# Nanobody variants against a PIN domain-containing protein

The target was a PIN domain-containing protein from Actinomycetes: MGDRRRGRRPDGRTGPAARRASRRSSATSALTLQRRLVLDAGALIDIETTPRGETFRSCVKAFDDGYRPYLPTVVLAHVYRDRARQHPLRMVRRLCTLLPFTEQTADDVGRLLARSRTSDVVDAAVIVAAIEHNAAVLTSDPKDLAKIVSAAEYPVRLLTV

The starting nanobody, numbered sequentially and not by an antibody scheme, was: EVQLVESGGGLVQPGGSLRLSCAASGMSIDFAILSWVRQAPGKGLEWIGRIKLSGTKDYNPSLKSLVTISRDNSKNTLYLQMNSLRAEDTATYYCAREFEYDDYDLEIWGQGTTVTVSS

The two are predicted to dock like this:
């Protein structure tokens, strides 16, 4: 007997999964699918080089909608050098929820790197964050992340900037 | 093809304990957000809790003292431990993979397993 269904469950009491089934009977809404965002290094570089571009505006929109973008601190360490030209990065990081690289994150990243047979800690940390927070990834190069996503066997949405 | 199959339900006396299982196939439970929900006869769904990739667990505050969610990655299986059961805990229990947003869609559901608490 197949148990898979697409669609919503009716309201539960609390938790991020609980909401009324009568709303959004369709499985897809562009706004709904883009609420939670994780920034990869390419997204930060795009914000630096195109400060008023679509990537920055997506972050502002998410923030204004009450969904601060997630920024793994290892991504920040990879990109940020405290240069004058990086003022746009200082601005956008104030909009973000910073995700620390903890012992638990290190364990999860290591397992994902082993499964994907890849070695990029920063990229794997982005995918771990996206799964953990049920978020889409803003990336300049979704092909670099695709191998890691495939190995996770979880649908992580990659949004190209 | 992703499948979730619940088991471990049955008849239990008030005050008793029960552990439910949710076996997953076609997905890795250690890289997912998985939830338990229940539906008492004639009632709506009640969210019990979830476990995230990190192992972080969130519980319905009204059930927090009675339930524990865990997983065994080697068996690709999610568990719900329930203690101090009462008649009002009689329900069909489901596991689900879910998206976290205000008006979210749950893509995958199990068939459910029934727990009856009766003396």
């Amino acid at each position: 007997m197949g148990d898979r269904r697409r669609g919503r469950r009716p309201d539960g009491r609390t938790g991020p999964a609980a909401r009324r089934a009568s709303r959004r009977s369709s499985a897809t809404s562009a706004l709904t699918l883009q609420r939670r965002l994780v920034l990869d290094a390419g997204a930060l570089i795009d914000i630096e080089t195109t400060p008023r571009g679509e990537t920055f505006r997506s972050c502002v929109k998410a923030f204004d909608d009450g969904y601060r973008p997630y920024l793994p601190t290892v991504v920040l360490a990879h990109v940020y050098r405290d240069r004058a030209r990086q003022h746009p990065l200082r601005m956008v990081r104030r909009l973000c929820t910073l995700l620390p690289f903890t012992e638990q994150t290190a364990d999860d990243v290591g397992r994902l790197l082993a499964r994907s047979r890849t070695s990029d800690v920063v990229d794997a940390a982005v995918i771990v964050a996206a799964i953990e927070h049920n978020a889409a990834v803003l990336t300049s190069d979704p092909k670099d992340l695709a191998k890691i996503v495939s190995a996770a066997e979880y649908p992580v949405r990659l949004l190209t900037v | 093809e992703v499948q979730l199959v619940e088991s471990g339900g049955g008849l239990v006396q008030p005050g008793g304990s029960l552990r439910l299982s949710c076996a997953a196939s076609g997905m890795s439970i250690d890289f997912a957000i998985l939830s338990w929900v229940r539906q008492a006869p004639g009632k709506g769904l009640e969210w019990i809790g979830r476990i995230k990739l990190s192992g972080t667990k969130d519980y319905n505050p009204s059930l927090k003292s009675l339930v524990t969610i865990s997983r065994d990655n080697s068996k690709n299986t999610l568990y719900l431990q329930m203690n101090s059961l009462r008649a009002e805990d009689t329900a069909t229990y489901y596991c689900a993979r879910e998206f976290e947003y205000d008006d979210y869609d749950l893509e995958i559901w199990g068939q459910g397993t029934t727990v009856t608490v009766s003396s």

All structures were predicted, and every effect on binding was computed from them rather than measured.

## The middle of CDR3

The first mutant, D105Y, replaced a CDR3 aspartate that had no consistent contact with the target. It was expected to enhance affinity and became the running best. Tyr105 found no lasting partner either, while the binder shifted and its Glu107 lost a salt bridge to target Arg6. The contacts did not explain the gain.

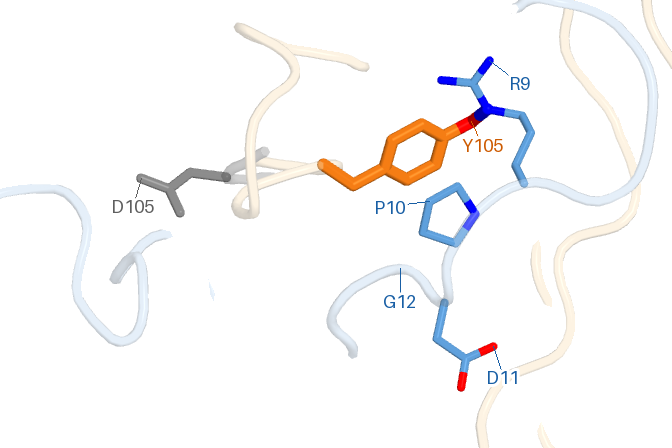
D105Y near target Arg9, Pro10 and Asp11, with the old side chain gray, the new one orange and target residues blue. Only one of the repeated predictions is pictured each time, with dashes for its possible hydrogen bonds; the text follows the consensus of the predictions, so the two can differ.

D102N neutralized Asp102, which formed a salt bridge with target Arg24 and a backbone hydrogen bond with target Arg35. This mutation was also predicted to enhance affinity and was retained. Asn102 kept neither contact as the binder moved, suggesting that both were dispensable.

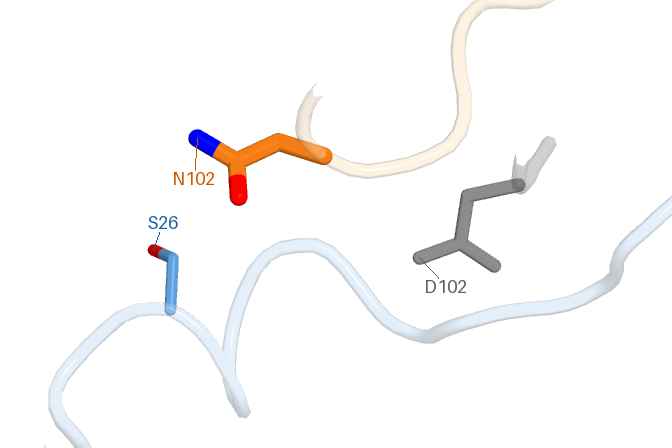
D102N beside target Ser26.

## CDR1 and the end of CDR3

F31Y+A32V+E107W altered three positions. Phe31 lay against target Arg111, Leu112, Arg115 and Ile131, Ala32 rested on target Tyr154, and Glu107 grazed target Arg4, Arg5 and Pro155. The combination was expected to reduce affinity sharply and was discarded. The mutant could not be placed reliably on the target. Larger side chains may have crowded the CDR1 contacts, but no single mutation could be blamed.

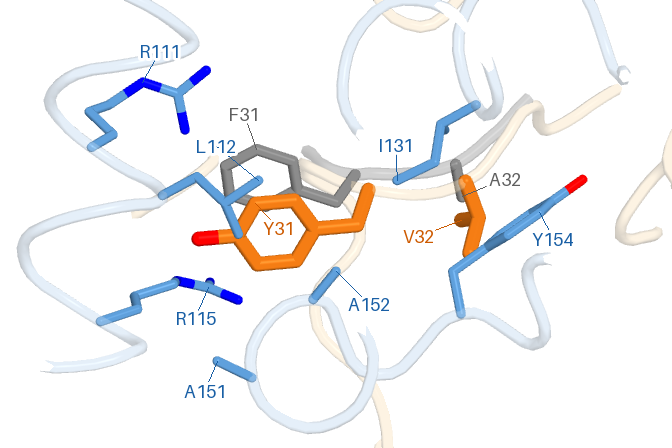
F31Y+A32V, overlaid on the earlier pose, with target Arg111, Leu112, Arg115, Ile131 and Tyr154.

In G26K, a long cationic side chain replaced a CDR1 glycine that only brushed target Glu153. Predicted affinity was reduced, so glycine stayed. The binder moved and Lys26 had no regular partner. The loop may have depended on the backbone freedom of glycine.

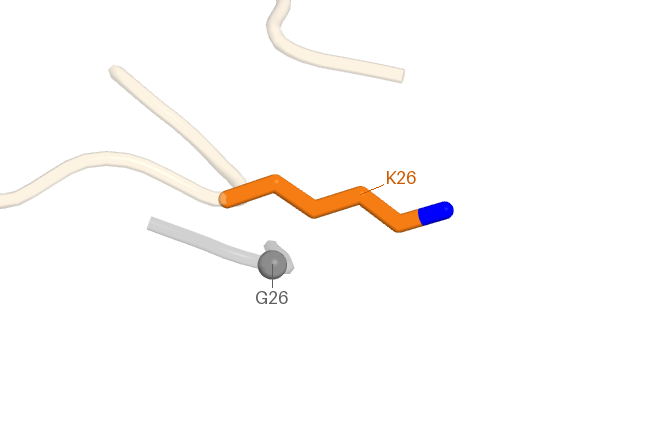
G26K, with no target residue close enough to be drawn.

## Along CDR3

D103G removed the side chain of Asp103, which lightly touched target Arg23. Expected to enhance affinity, this mutant became the running best. In the altered pose, Gly103 just reached target Ala30 and Leu33. A flexible, uncharged residue may have suited these nonpolar neighbors better than a carboxylate would.

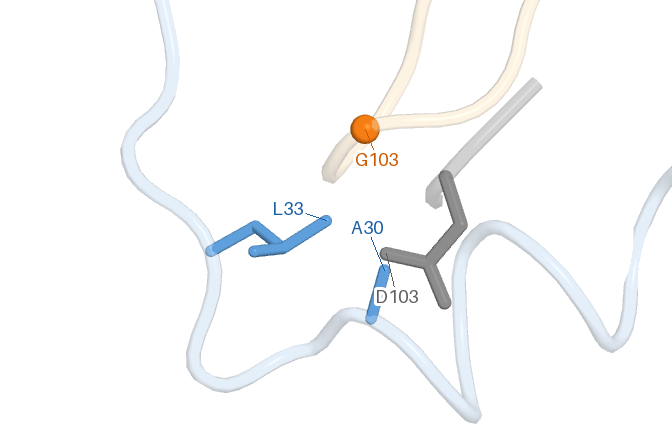
D103G with target Ala30 and Leu33.

At the base of the loop, R97V shortened an arginine that lay against target Tyr154 and Pro155. A large reduction in affinity was predicted, and Arg97 was kept. No dependable binding orientation emerged. Arginine can lay its long chain and flat guanidinium group across rings, which a short, branched valine probably could not reproduce.

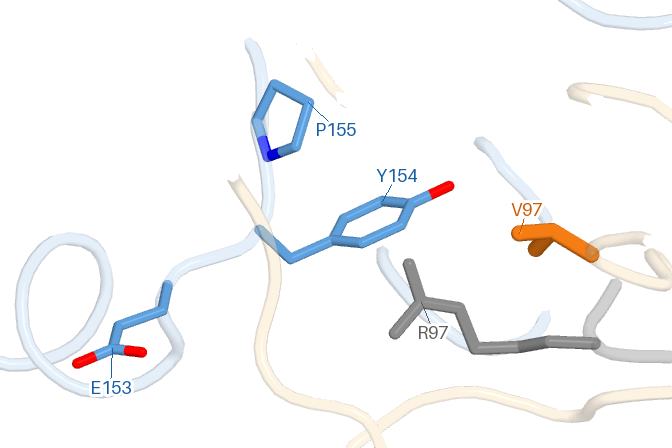
R97V with target Glu153, Tyr154 and Pro155.

Y105N exchanged the binder's Tyr105, by then in marginal contact with target Arg6 and Arg8, for a small amide. It was expected to reduce affinity and was not retained. The pose changed, leaving Asn105 without a stable contact. Both asparagine and aspartate thus ranked below tyrosine, hinting that short polar side chains suited this position poorly, whether charged or not.

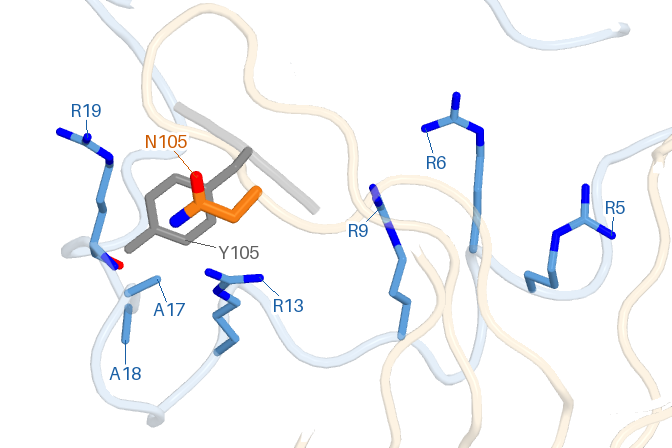
Y105N with target Arg5, Arg6, Arg9, Arg13 and Arg19.

## The ends of CDR2 and CDR3

D58F put an aromatic ring in place of a CDR2 aspartate that had no persistent target partner. The model predicted reduced affinity, leaving the running best unchanged. The binder shifted, but Phe58 remained equally unengaged, so the contacts offered no explanation.

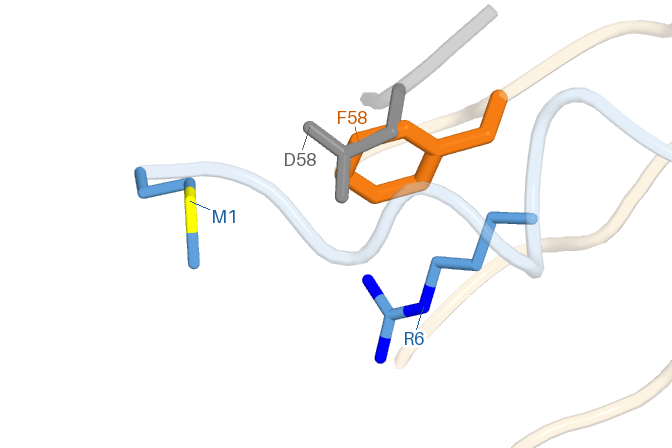
D58F with target Met1 and Arg6.

Y105A+L106F+E107D changed consecutive CDR3 residues. Tyr105 skimmed target Arg6 and Arg8, Leu106 rested on target Gly7, and Glu107 had no settled contact. Together the mutations were expected to enhance affinity, and all three entered the running best. In the new pose Ala105 had no consistent partner, Phe106 brushed target Arg4, and Asp107 grazed target Pro155. These faint contacts neither explained the gain nor singled out one mutation, although tyrosine was evidently unnecessary at position 105 in this combination.

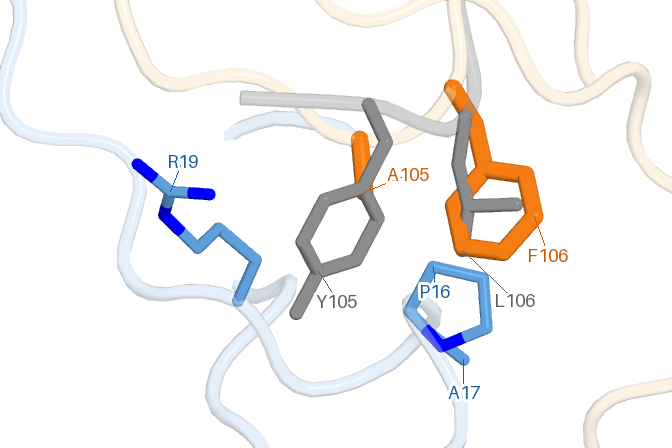
Y105A+L106F with target Pro16, Ala17 and Arg19.

## The surface around target Tyr154 and Ile131

A32M lengthened the CDR1 alanine that sat against target Tyr154. The mutant was predicted to reduce affinity and was set aside. Met32 still touched that tyrosine, but the binder moved: Phe31 gained contact with target Ala152, framework Leu45 met target Arg8, and the hydrogen bond from Ser28 to target Glu153 gave way to a backbone one. The extra bulk probably displaced CDR1, a reading compatible with the earlier mutant containing A32V.

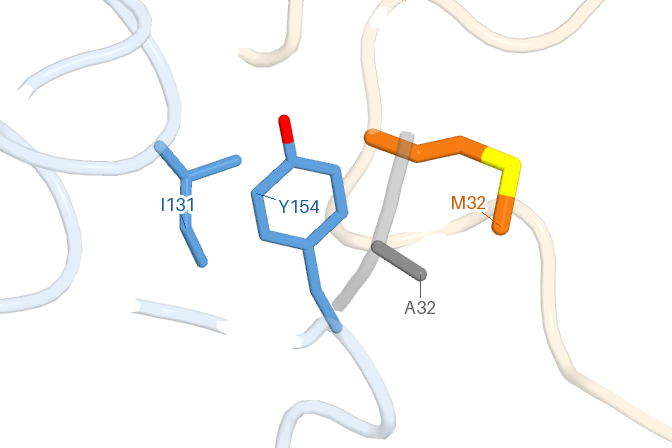
A32M with target Ile131 and Tyr154.

F99D introduced a carboxylate where the CDR3 ring of Phe99 nestled against target Tyr154, Pro155 and Arg157. Affinity was expected to be greatly reduced, and phenylalanine was retained. Asp99 barely reached target Tyr154 and Pro155, while Ala105 of the repositioned binder met target Arg8. The likely cost was the loss of a broad nonpolar contact, with no salt bridge to target Arg157 in return.

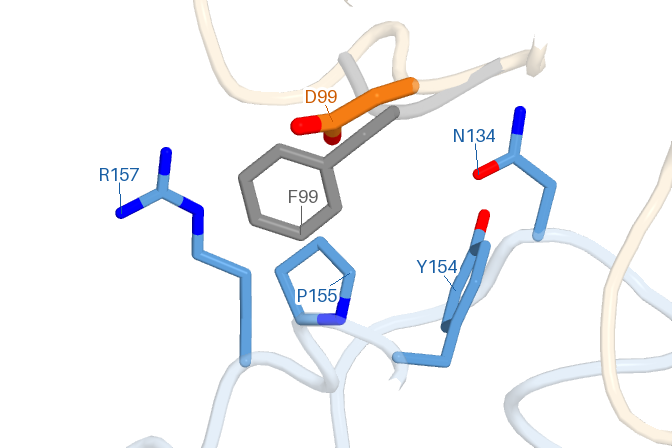
F99D with target Asn134, Tyr154, Pro155 and Arg157.

In CDR2, L53F enlarged a leucine that fitted against target Asp108, Val128 and Ile131 and made a backbone hydrogen bond with target Glu132. It was predicted to reduce affinity substantially and was dropped. Phe53 touched the same residues but lost the hydrogen bond, and Lys52 parted from target Glu132. In CDR1, Asp30 lost its salt bridge to target Arg111 and settled against target Arg115, while Ser28 rearranged against target Glu153. The ring was apparently too bulky for the site, disturbing both loops.

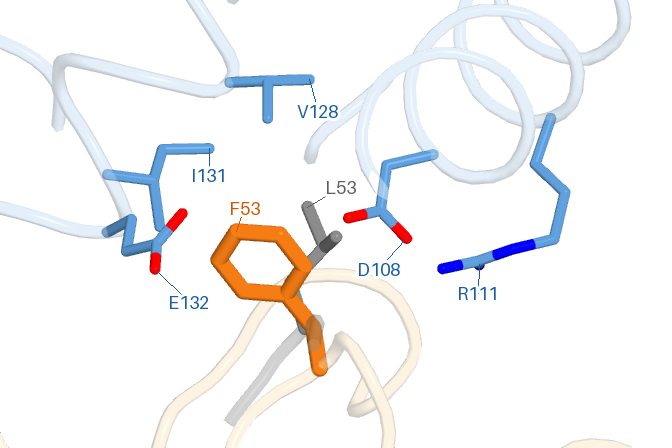
L53F with target Asp108, Arg111, Val128, Ile131 and Glu132.

E98H replaced the CDR3 glutamate that shared a backbone hydrogen bond with target Tyr154. Here too the expected reduction in affinity was large, and Glu98 stayed. His98 preserved the bond and added contact with target Arg5 as the pose changed. Losing negative charge near an arginine-rich surface may have mattered, but the contacts alone did not account for the result.

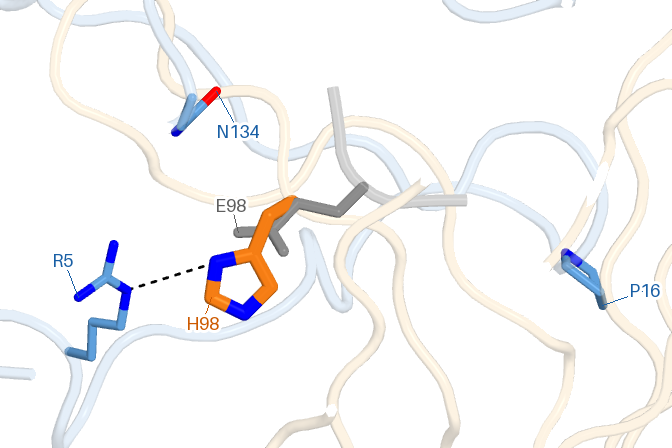
E98H with target Arg5, Pro16 and Asn134.

## The polar edges of the interface

S28D placed a charge on the CDR1 serine that hydrogen-bonded to both Arg115 and Glu153 of the target. The mutation was expected to reduce affinity markedly and was rejected. In the shifted complex, Asp28 formed a salt bridge with target Arg115 but no longer bonded to target Glu153, while Glu98 gained a hydrogen bond to target Asn134. A hydroxyl can serve both oppositely charged partners, whereas aspartate probably repelled the glutamate.

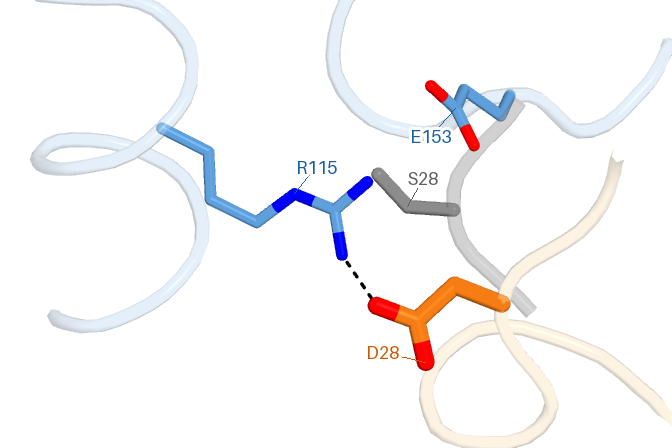
S28D with target Arg115 and Glu153.

Y104N removed a CDR3 ring that leaned on target Arg4. Predicted affinity was essentially unchanged, and the running best kept Tyr104. The binder moved and Asn104 held no regular contact, suggesting that the ring had contributed little.

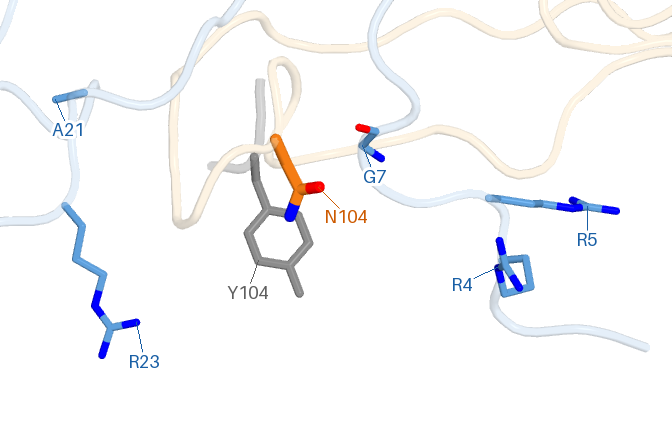
Y104N with target Arg4, Arg5, Gly7, Ala21 and Arg23.

## The interface as a whole

The best design carried D102N+D103G+D105A+L106F+E107D relative to the start. Its interface was modelled with confidence, and its mutations together were expected to enhance affinity greatly.

Its sequence was: EVQLVESGGGLVQPGGSLRLSCAASGMSIDFAILSWVRQAPGKGLEWIGRIKLSGTKDYNPSLKSLVTISRDNSKNTLYLQMNSLRAEDTATYYCAREFEYNGYAFDIWGQGTTVTVSS

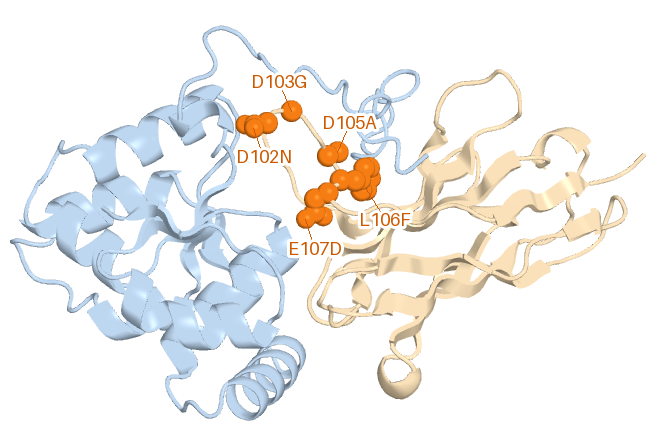
The final complex, with the target pale blue, the binder pale orange and side chains that differ from the start as orange spheres.

The predictions favored a core drawn from all three binder loops. In CDR1, this meant a neutral hydrogen-bonding Ser28 between target Arg115 and Glu153, and a small Ala32 against target Tyr154. Acidic Asp30 paired with target Arg111 and aromatic Phe31 covered the adjoining helical surface, although neither was varied alone. In CDR2, aliphatic Leu53 fitted against target Val128 and Ile131, while the untested Lys52 and Ser54 engaged target Glu132. In CDR3, long Arg97, acidic Glu98 and aromatic Phe99 gathered around target Tyr154, and the untested Glu100 formed salt bridges with target Arg35 and Arg36.

The predicted gains all came from mutations within binder positions 102 to 107, where contacts were changeable and uncharged residues were preferred to the aspartates at 102, 103 and 105, despite the target's many arginines. The predictions disfavored extra bulk at 32 and 53, aspartate at 28 and 99, a short side chain at 97 and histidine at 98, as well as lysine at 26, phenylalanine at 58 and asparagine at 105.